Substitutions at an antibody interface with Vibrio TusA

The surface this antibody Fv covers on its target, a Vibrio sulfurtransferase of the TusA family, is a helix lying beside a strand. The helix exposes a leucine and two methionines, with an arginine toward one end. The strand offers two aspartates and backbone groups free to hydrogen bond.

Target: MAIQTLDLCQERCPMSLLLVKRSFKPLGLDEQLHVQLTDESSIRDILNYLMMQNADVDCSKAGNVTTLTVSKQENL

Starting Fv: VH: QVQLQESGPGLVKPSETLSLTCTVSGGSINGGLWSWIRQPPGKGLEWIGYISASGTTNYNPSLKSRVTISVDTSKKQFSLKLSSVTAADTAVYYCARGNRILDGIVFPIWGQGTMVTVSS VL: QSALTQPASVSGSPGQSITISCTGTSSDGGGIASVSWYQQHPGKAPKFMIYDDSMRMSGVSNRFSGSKSGNTASLTISGLQAEDEADYYCSSLAGKDIVAFGGGTKLTVL

In silico complex, binder last:
């Protein structure tokens, strides 16, 4: 399992969302994208995008950092 | 897309152990909260519990003394054992993938369900 | 497990709006946790509709809207259609990592 990490703790939307889109669109089915965020508004915007793409998303939080663990799902 | 399929006996005798397996296909088992949810005929949904790929479990407090959920990551399967069953345990049993989303747990993906009847 | 209370049934005519409530036990003055909603047609598994009180999943009609105030969440369905006839369940955490479902509401479209 290859893991790609985006550290967006210093970024906010709209830039954060753009960077997530650029990494998510080419993501392979055997890969994961880990997105690290601190801005609550950006977290919700990015989560909404990913859920609308039918991505598999799990959230975890450590301190002020939220990590979104993102996988693509097979589209049969 | 991840798909879930329940399997196991549809008839269980009272006092015995109900045992079901859920097979995960079309995705990874490593990220989910692999869950069992049941529904007695004509009644509502009841969450039984979940297991993560690392083996962490959480169970419905009303059932936890009788419930064991386990995972076999190499087979992409997770299972339910419910001991000492009675007629009250007759239900459709669903497996589902749980996801942590913000301050909640949601169930985006469900199996088709399997009916288990507890009868002599 | 904390109870989530839903009305047993609601009904409406095609084109009308209806609201299904989901009321939990208040704790610490914060209201109930994030609520999700599920639709279940007879003989089928539940379908995940809404998360985080109001966020619709892909493919869910904008006729479905969710909201929350205090310890009550609401699912509003506008422009009722025959296919909306189903059972609806709310769900939220009842404690750390403990999930509760409401008792379910049967929607009848007249």
């Amino acid at each position: 399992m290859a893991i790609q990490t985006l550290d967006l703790c210093q970024e906010r939307c709209p830039m954060s969302l753009l960077l997530v889109k650029r990494s998510f669109k080419p993501l392979g089915l055997d890969e994961q994208l880990h997105v690290q965020l601190t801005d609550e508004s950006s977290i919700r915007d990015i989560l909404n995008y990913l859920m609308m793409q039918n991505a598999d998303v799990d959230c975890s939080k450590a301190g002020n950092v939220t990590t979104l663990t993102v996988s693509k799902q097979e589209n049969l | 897309q991840v798909q879930l399929q329940e399997s196991g006996p549809g008839l269980v005798k009272p006092s015995e152990t109900l045992s079901l397996t859920c097979t995960v296909s079309g995705g990874s088992i490593n990220g989910g909260l692999w869950s069992w949810i049941r529904q007695p005929p004509g009644k509502g949904l009841e969450w039984i519990g979940y297991i993560s790929a690392s083996g962490t479990t959480n169970y419905n407090p009303s059932l936890k003394s009788r419930v064991t959920i386990s995972v076999d990551t190499s087979k992409k399967q997770f299972s339910l054992k419910l001991s000492s069953v009675t007629a009250a345990d007759t239900a459709v049993y669903y497996c589902a993938r749980g996801n942590r989303i913000l301050d909640g747990i949601v169930f985006p993906i469900w199996g088709q369900g399997t009916m288990v009847t507890v009868s002599s | 497990q904390s109870a989530l209370t839903q009305p047993a049934s609601v009904s409406g005519s095609p084109g009308q709006s209806i609201t299904i409530s989901c009321t939990g036990t208040s704790s610490d003055g914060g209201g109930i946790a994030s609520v999700s909603w599920y639709q279940q047609h007879p003989g089928k598994a539940p379908k995940f509709m809404i998360y985080d009180d109001s966020m619709r999943m892909s493919g869910v009609s904008n006729r479905f809207s969710g909201s929350k105030s205090g310890n009550t969440a609401s699912l509003t369905i506008s422009g009722l259609q025959a296919e909306d006839e189903a059972d609806y369940y709310c769900s939220s955490l009842a404690g750390k990592d403990i999930v509760a479902f409401g008792g379910g509401t049967k929607l009848t479209v007249l």

Numbering runs sequentially along each chain, without an antibody numbering scheme. Binder residues are labelled heavy or light, and unlabelled residues belong to the target. All structures and effects on binding here are computed predictions, not measurements. Each mutant is made from the baseline, meaning the best design so far, which to begin with is the starting Fv.

1. Heavy N99→R with light M55→F. In CDR-H3, the asparagine hydrogen bonds to D56 and the V57 backbone; in CDR-L2, the methionine rests against N48. Relative to the baseline, this mutant probably binds far worse. No reliable bound arrangement emerges. Arginine might seem suited to an acidic strand, but it may be too long to replace asparagine's close hydrogen bonds.

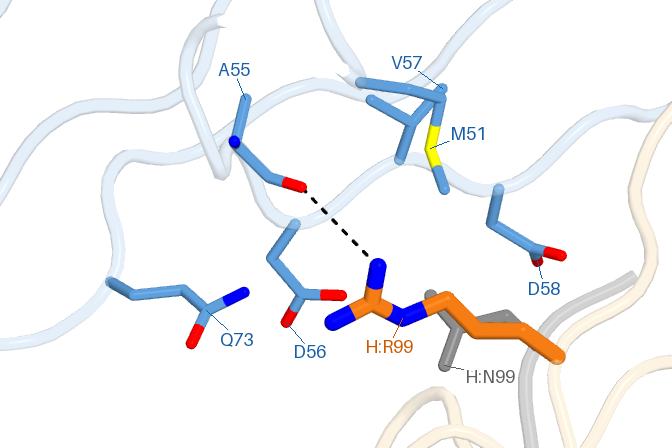
Heavy N99→R, with the old side chain gray, the new one orange, and target residues including D56, V57 and D58 blue. Each close-up shows one of several predicted models, with close polar atoms joined by dashes; some don't hold up in repeat predictions, and the text doesn't count them.

2. Heavy S28→I with light M57→R. The CDR-H1 serine has no lasting target contact, while the CDR-L2 methionine lies against M51. Judged against the baseline, the predicted hold on the target is much looser. Neither new residue finds a steady partner, and heavy I101 loses V57. The likelier cause is the exchange of a nonpolar contact on the helix for an unpaired charge.

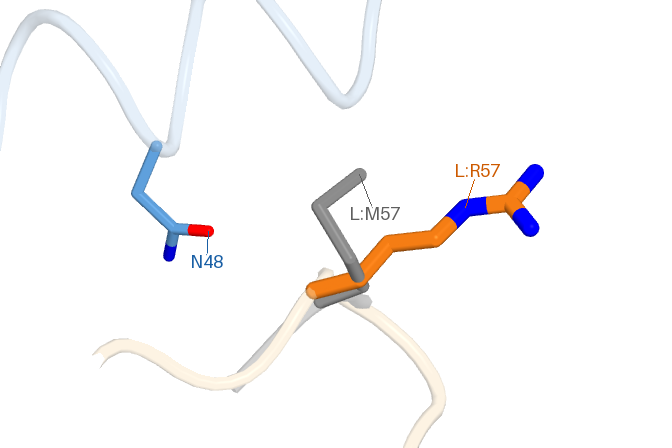
Light M57→R with target N48, the old binder laid onto the new pose.

3. Heavy R97→K with heavy N99→K, both in CDR-H3. The arginine forms salt bridges with D56 and D58, and the asparagine bonds to the same strand. The pair likely disfavors complex formation strongly. The binder cannot be placed with confidence, so the cause is uncertain, though lysine lacks the amide's ability to both donate and accept hydrogen bonds.

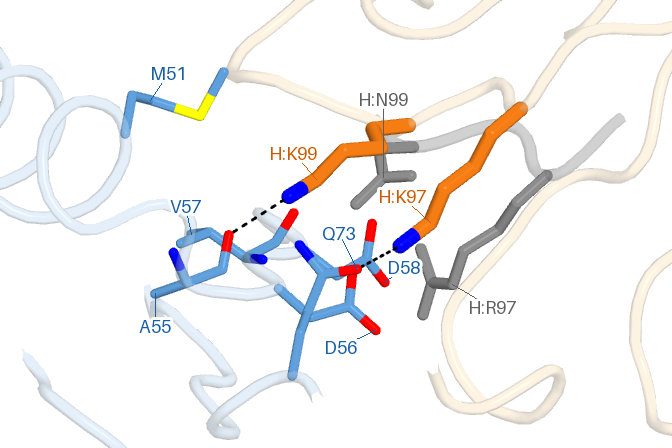
Heavy N99→K and heavy R97→K beside target D56, V57 and D58.

4. Heavy G31→K with heavy R97→Y. The CDR-H1 glycine makes no regular contact, whereas the arginine engages both strand aspartates. This complex is predicted to be far less tight than the baseline's. Its geometry is too uncertain to assign contacts. Tyrosine cannot form salt bridges, which plausibly matters, and the added lysine does not rescue the combination.

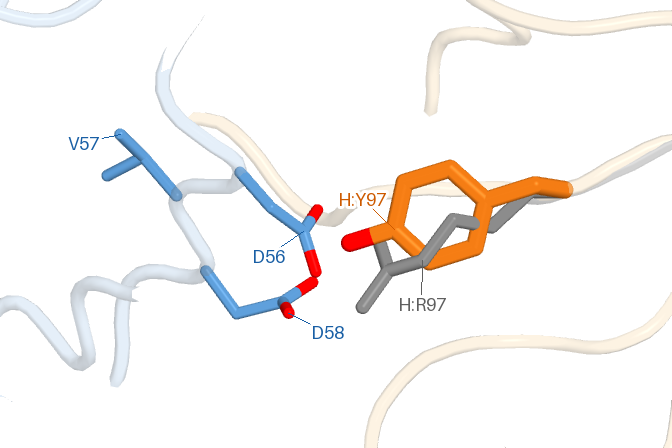
Heavy R97→Y near target D56, V57 and D58, the mutant laid onto the earlier design's pose.

5. Heavy N99→R with light S58→Q. The asparagine bonds to D56 and V57, and the CDR-L2 serine touches M52. Compared with the baseline, binding is probably far worse. Again there is no dependable pose. That this follows a longer, basic residue at heavy 99 with different partner substitutions suggests the asparagine is hard to replace.

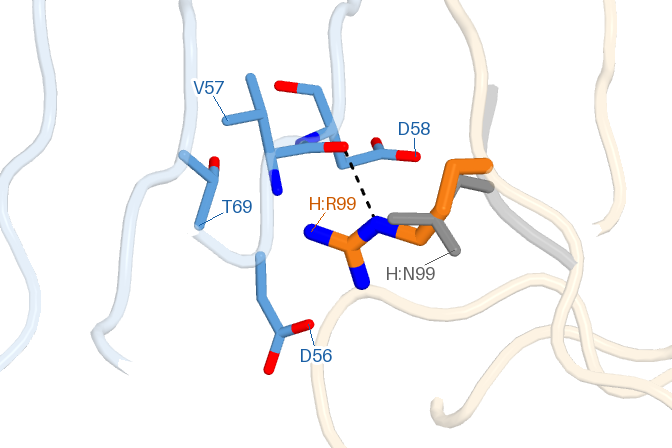
Heavy N99→R with target D56, V57, D58 and T69.

6. Heavy R97→S with heavy I101→L. The arginine pairs with the aspartates, while the CDR-H3 isoleucine spans helix and strand through L47, M51 and V57. The modelled grip is much looser than the baseline's. The binder adopts a different pose, with the serine hydrogen bonding to N54 and the leucine touching only M51 and V57. The lost salt bridges may have helped set its orientation.

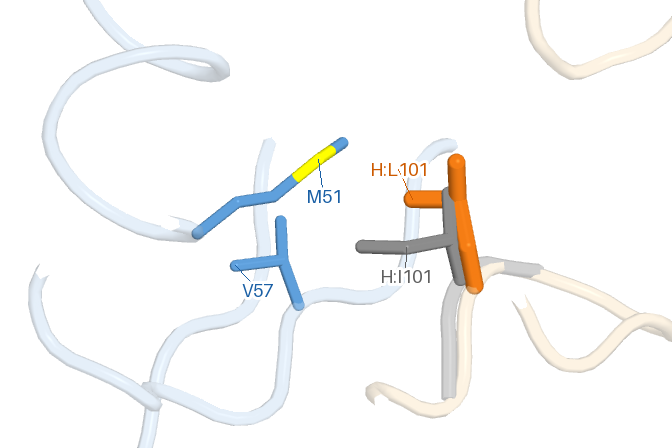
Heavy I101→L with target M51 and V57, the old binder superimposed on the new pose.

7. Heavy G31→A with heavy R100→G. The glycine has no steady partner; the CDR-H3 arginine uses its backbone to bond to D58 and the C59 backbone. These substitutions likely disfavor complex formation. The alanine reaches T69 and the backbone bonds survive, but packing shifts: heavy I101 loses V57, heavy L102 trades L47 for E40, and light S58 leaves M52. A glycine may make CDR-H3 too flexible to keep its nonpolar residues seated.

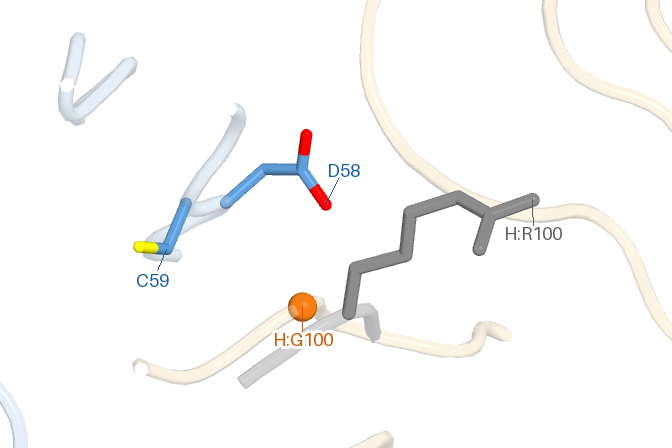
Heavy R100→G alongside target D58 and C59.

8. Heavy S28→T with light S58→Y. Of the two serines, only the light one has a regular contact, with M52. The mutant is expected to bind about as tightly as the baseline. The threonine grazes M1, and the tyrosine covers M52 and N54. A little extra contact here apparently buys nothing, and neither substitution is kept.

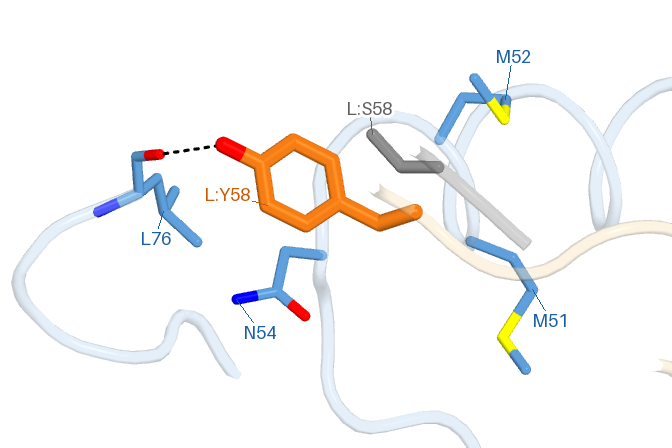
Light S58→Y among target M51, M52, N54 and L76.

9. Heavy R97→E with light Y51→I. The arginine bridges D56 and D58, and the framework tyrosine leans on M51. Relative to the baseline, the pair probably binds far worse. The glutamate puts a negative charge close to D56, while the isoleucine makes no stable contact. Repulsion at the strand and lost packing at the helix could both contribute.

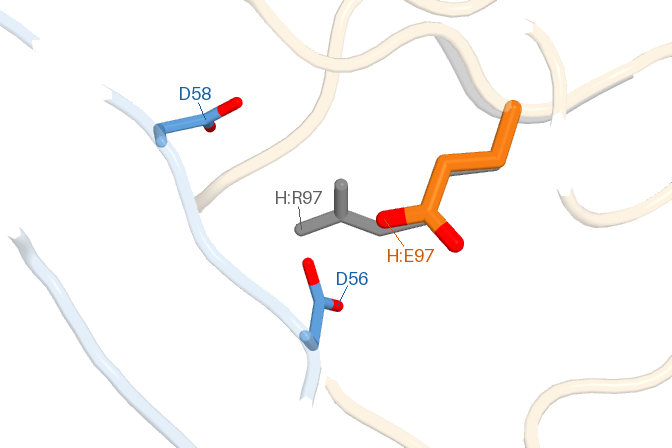
Heavy R97→E with target D56 and D58.

10. Heavy G31→P with light S58→R. The glycine has no consistent contact, and the serine sits against M52. Judged against the baseline, the predicted hold is firmer. The proline meets D58 and T69, and the neighboring heavy N30 backbone bonds to Q32. The arginine lies along M52 and N54 and forms a salt bridge with E74, something the earlier tyrosine could not do. Either substitution may supply the gain, and both enter the new baseline.

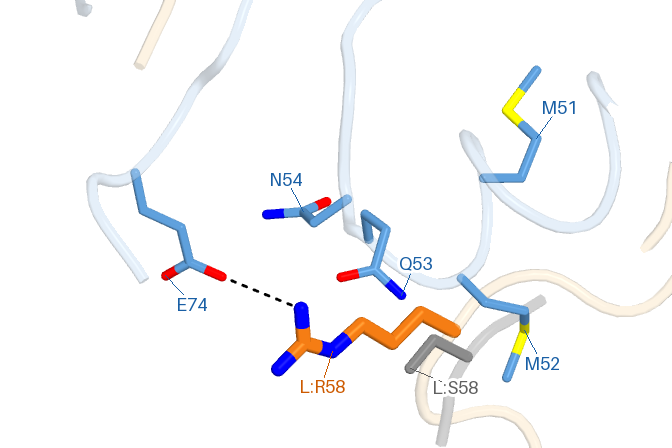
Light S58→R with target residues including M52, N54 and E74.

11. Light M57→R with light R58→S. The methionine contacts M51, and the arginine reaches M52, N54 and E74. Moving the charge one position in this way likely disfavors the complex heavily. The new arginine only brushes N54. The serine touches M52 and bonds to its backbone, but the E74 bridge is gone. Heavy I101 also loses M51, and heavy R97 its D58 bridge, suggesting that CDR-L2 helps position the heavy chain.

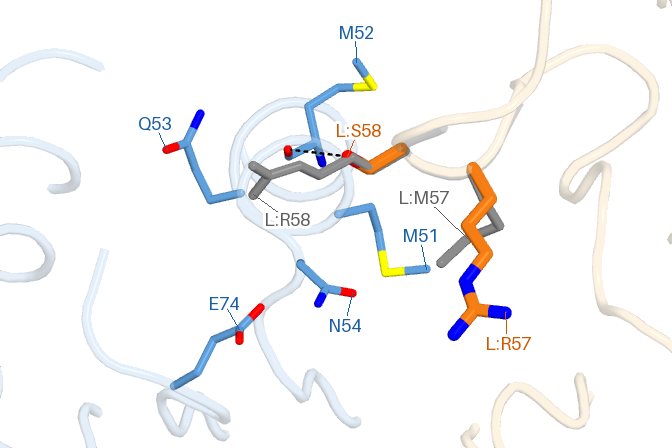
Light R58→S and light M57→R near target M51, M52, N54 and E74.

12. Heavy R100→K with heavy I101→L. The arginine's backbone bonds to D58 and C59, and the isoleucine touches L47, M51 and V57. The computed complex is about as tight as the baseline's. Lysine preserves the backbone bonds. Leucine retains only M51, but heavy L102 gains I43 and C59, and heavy D103 pairs with R44. Gains and losses may cancel, and the baseline stays as it is.

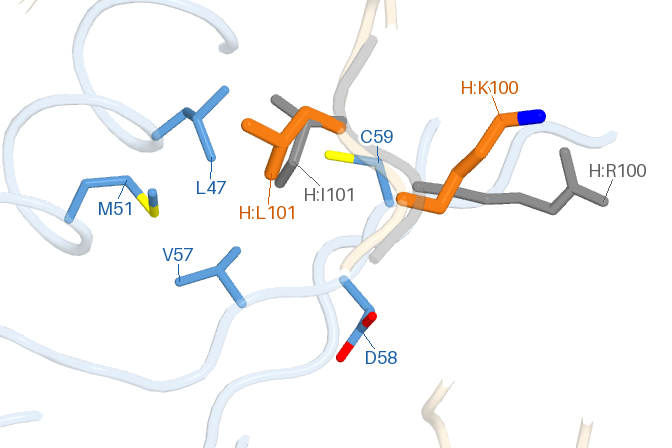
Heavy I101→L and heavy R100→K with target L47, M51, V57, D58 and C59.

13. Heavy N99→Y with light Y51→L. In this baseline the asparagine bonds to D56 and V57 and also touches D58; the tyrosine contacts M51. Against the baseline, this mutant probably binds far worse. No trustworthy pose is found. Since a neutral replacement at heavy 99 fares like the basic ones, size or hydrogen bond geometry may be the issue, although the light substitution could share the blame.

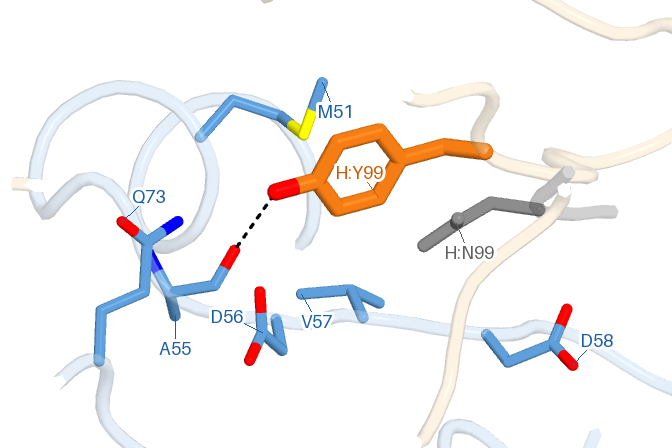
Heavy N99→Y beside target D56, V57 and D58.

14. Heavy L102→V with light R58→S. The CDR-H3 leucine rests on L47, and the arginine contacts M52, N54 and E74. The predicted hold is far looser than the baseline's. Valine touches R44 instead of L47, the serine only skims M52 and N54, and heavy I101 loses M51 and V57. New polar links from heavy D103 to R44 and light Y51 to N48 seem unable to replace the lost packing and E74 bridge.

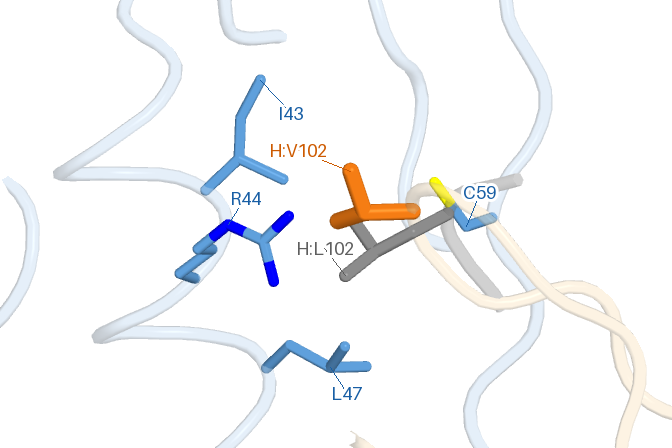
Heavy L102→V among target I43, R44, L47 and C59.

15. Heavy I101→F with heavy L102→F. Both original residues touch L47, and the isoleucine also meets M51 and V57. The two rings likely disfavor complex formation by a wide margin. Yet all those contacts persist, and heavy F102 adds R44, so the contacts do not explain the result. The patch may simply accommodate aliphatic side chains better than bulky aromatics.

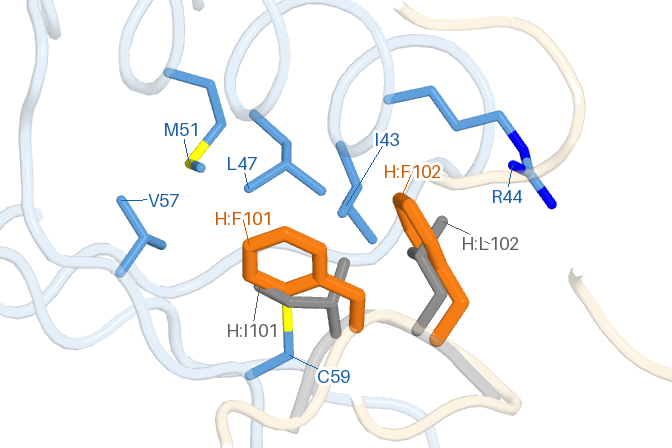
Heavy I101→F and heavy L102→F with target R44, L47, M51 and V57.

16. Heavy G98→A with light D52→M. The CDR-H3 glycine grazes D58, and the CDR-L2 aspartate forms a salt bridge with R44. The mutant is modelled as binding far less tightly than the baseline. Methionine touches R44 but cannot pair with its charge. The alanine has no steady contact, while heavy R97 loses its D58 bridge and heavy I101 loses V57. The added methyl may distort the loop, compounding the lost charge pair.

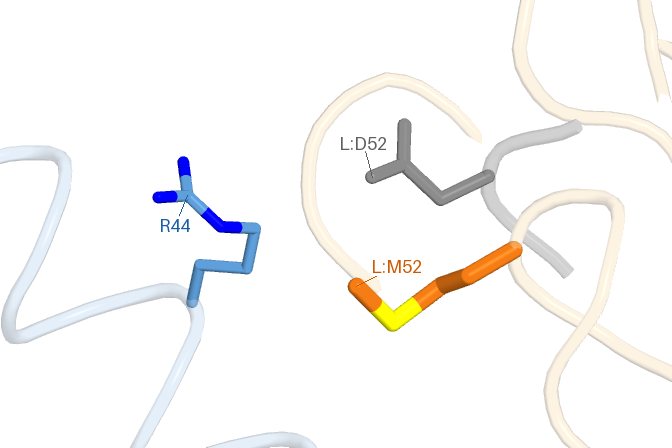
Light D52→M next to target R44.

17. Heavy L102→I with light R58→L. The original leucine contacts L47, and the arginine spans M52, N54 and E74. Relative to the baseline, binding is probably far worse. The isoleucine reaches I43, R44 and L47, but heavy I101 loses M51 and V57, and light L58 makes only glancing contact with N54. As in mutant 14, either removing the arginine or placing a beta-branched residue at heavy 102 could be responsible.

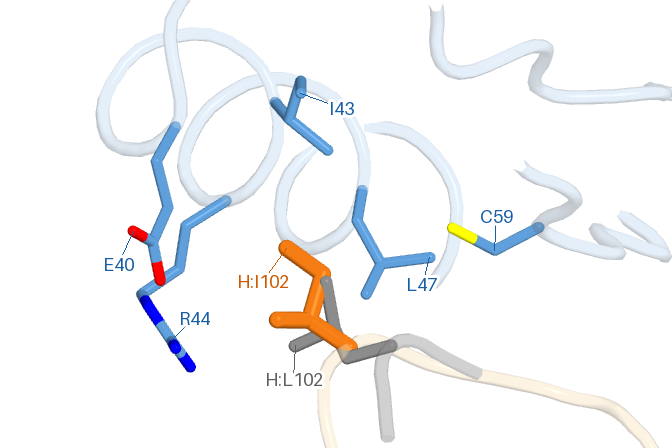
Heavy L102→I with target residues including I43, R44 and L47.

18. Heavy P31→R with heavy R97→K. The proline lies against D58 and T69, and the arginine bridges both aspartates. Judged against the baseline, the expected hold is firmer. Heavy K97 keeps the D56 bridge, while heavy R31 pairs with both D56 and D58 and hydrogen bonds to S71 and the backbones of D56 and T69. Heavy N99 also gains a hydrogen bond to D58. This richer network plausibly explains the gain, and it suggests that heavy N99→K is the larger problem in mutant 3. Both substitutions are kept.

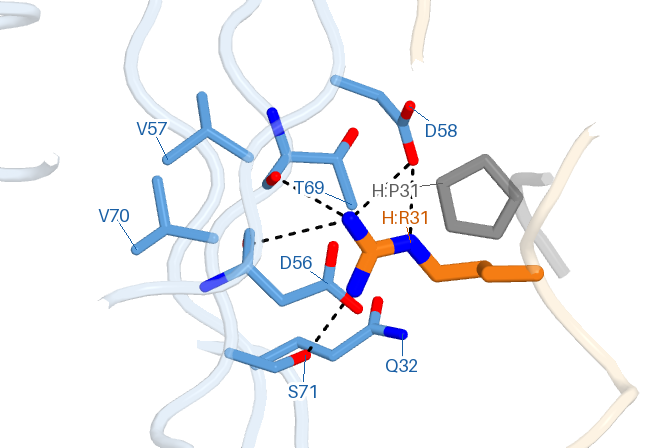
Heavy P31→R with target residues including D56, D58, T69 and S71.

Mutant 18 is the best design overall and is predicted to bind far better than the starting Fv. Its net substitutions are heavy G31→R, heavy R97→K and light S58→R.

Final Fv: VH: QVQLQESGPGLVKPSETLSLTCTVSGGSINRGLWSWIRQPPGKGLEWIGYISASGTTNYNPSLKSRVTISVDTSKKQFSLKLSSVTAADTAVYYCAKGNRILDGIVFPIWGQGTMVTVSS VL: QSALTQPASVSGSPGQSITISCTGTSSDGGGIASVSWYQQHPGKAPKFMIYDDSMRMRGVSNRFSGSKSGNTASLTISGLQAEDEADYYCSSLAGKDIVAFGGGTKLTVL

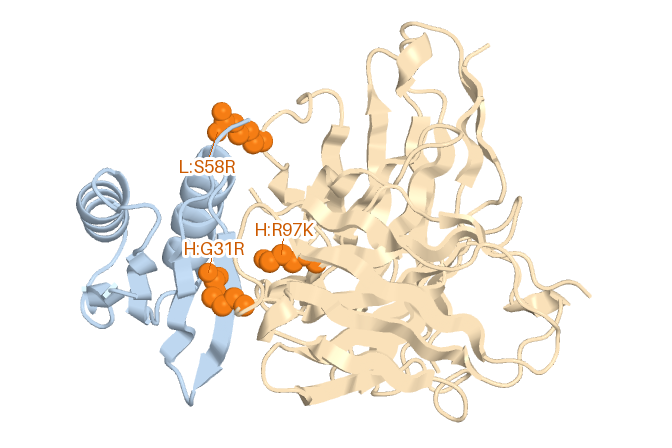
The whole final complex, with the target pale blue, the binder pale orange, and side chains that differ from the start as orange spheres.

So what does this target want? Every mutant carries two substitutions, so preferences at single positions are inferences. At the acidic strand, the predictions favor positive charge around D56 and D58, supplied by arginine at heavy 31 together with lysine at heavy 97. They also favor keeping the compact asparagine at heavy 99 and the glycine before it. Heavy 100 binds through its backbone and appears to accept arginine or lysine more readily than glycine.

At the helix, the predictions favor moderately sized nonpolar residues over L47 and M51: isoleucine or perhaps leucine at heavy 101, leucine at heavy 102 and methionine at light 57, supported by tyrosine at light 51. Complementary charges flank this patch, with aspartate at light 52 facing R44 and arginine at light 58 lying along M52 and N54. In the final model that arginine bonds to the M52 backbone and shows no E74 bridge, so its reach and hydrogen bonding may matter as much as its charge.

The predictions argue against larger residues at heavy 99, neutral or acidic ones at heavy 97, paired aromatics at heavy 101 and 102, arginine at light 57, and aliphatic replacements for the tyrosine at light 51. New contacts seem to help most when the strand hydrogen bonds and the packing on L47, M51 and V57 stay intact.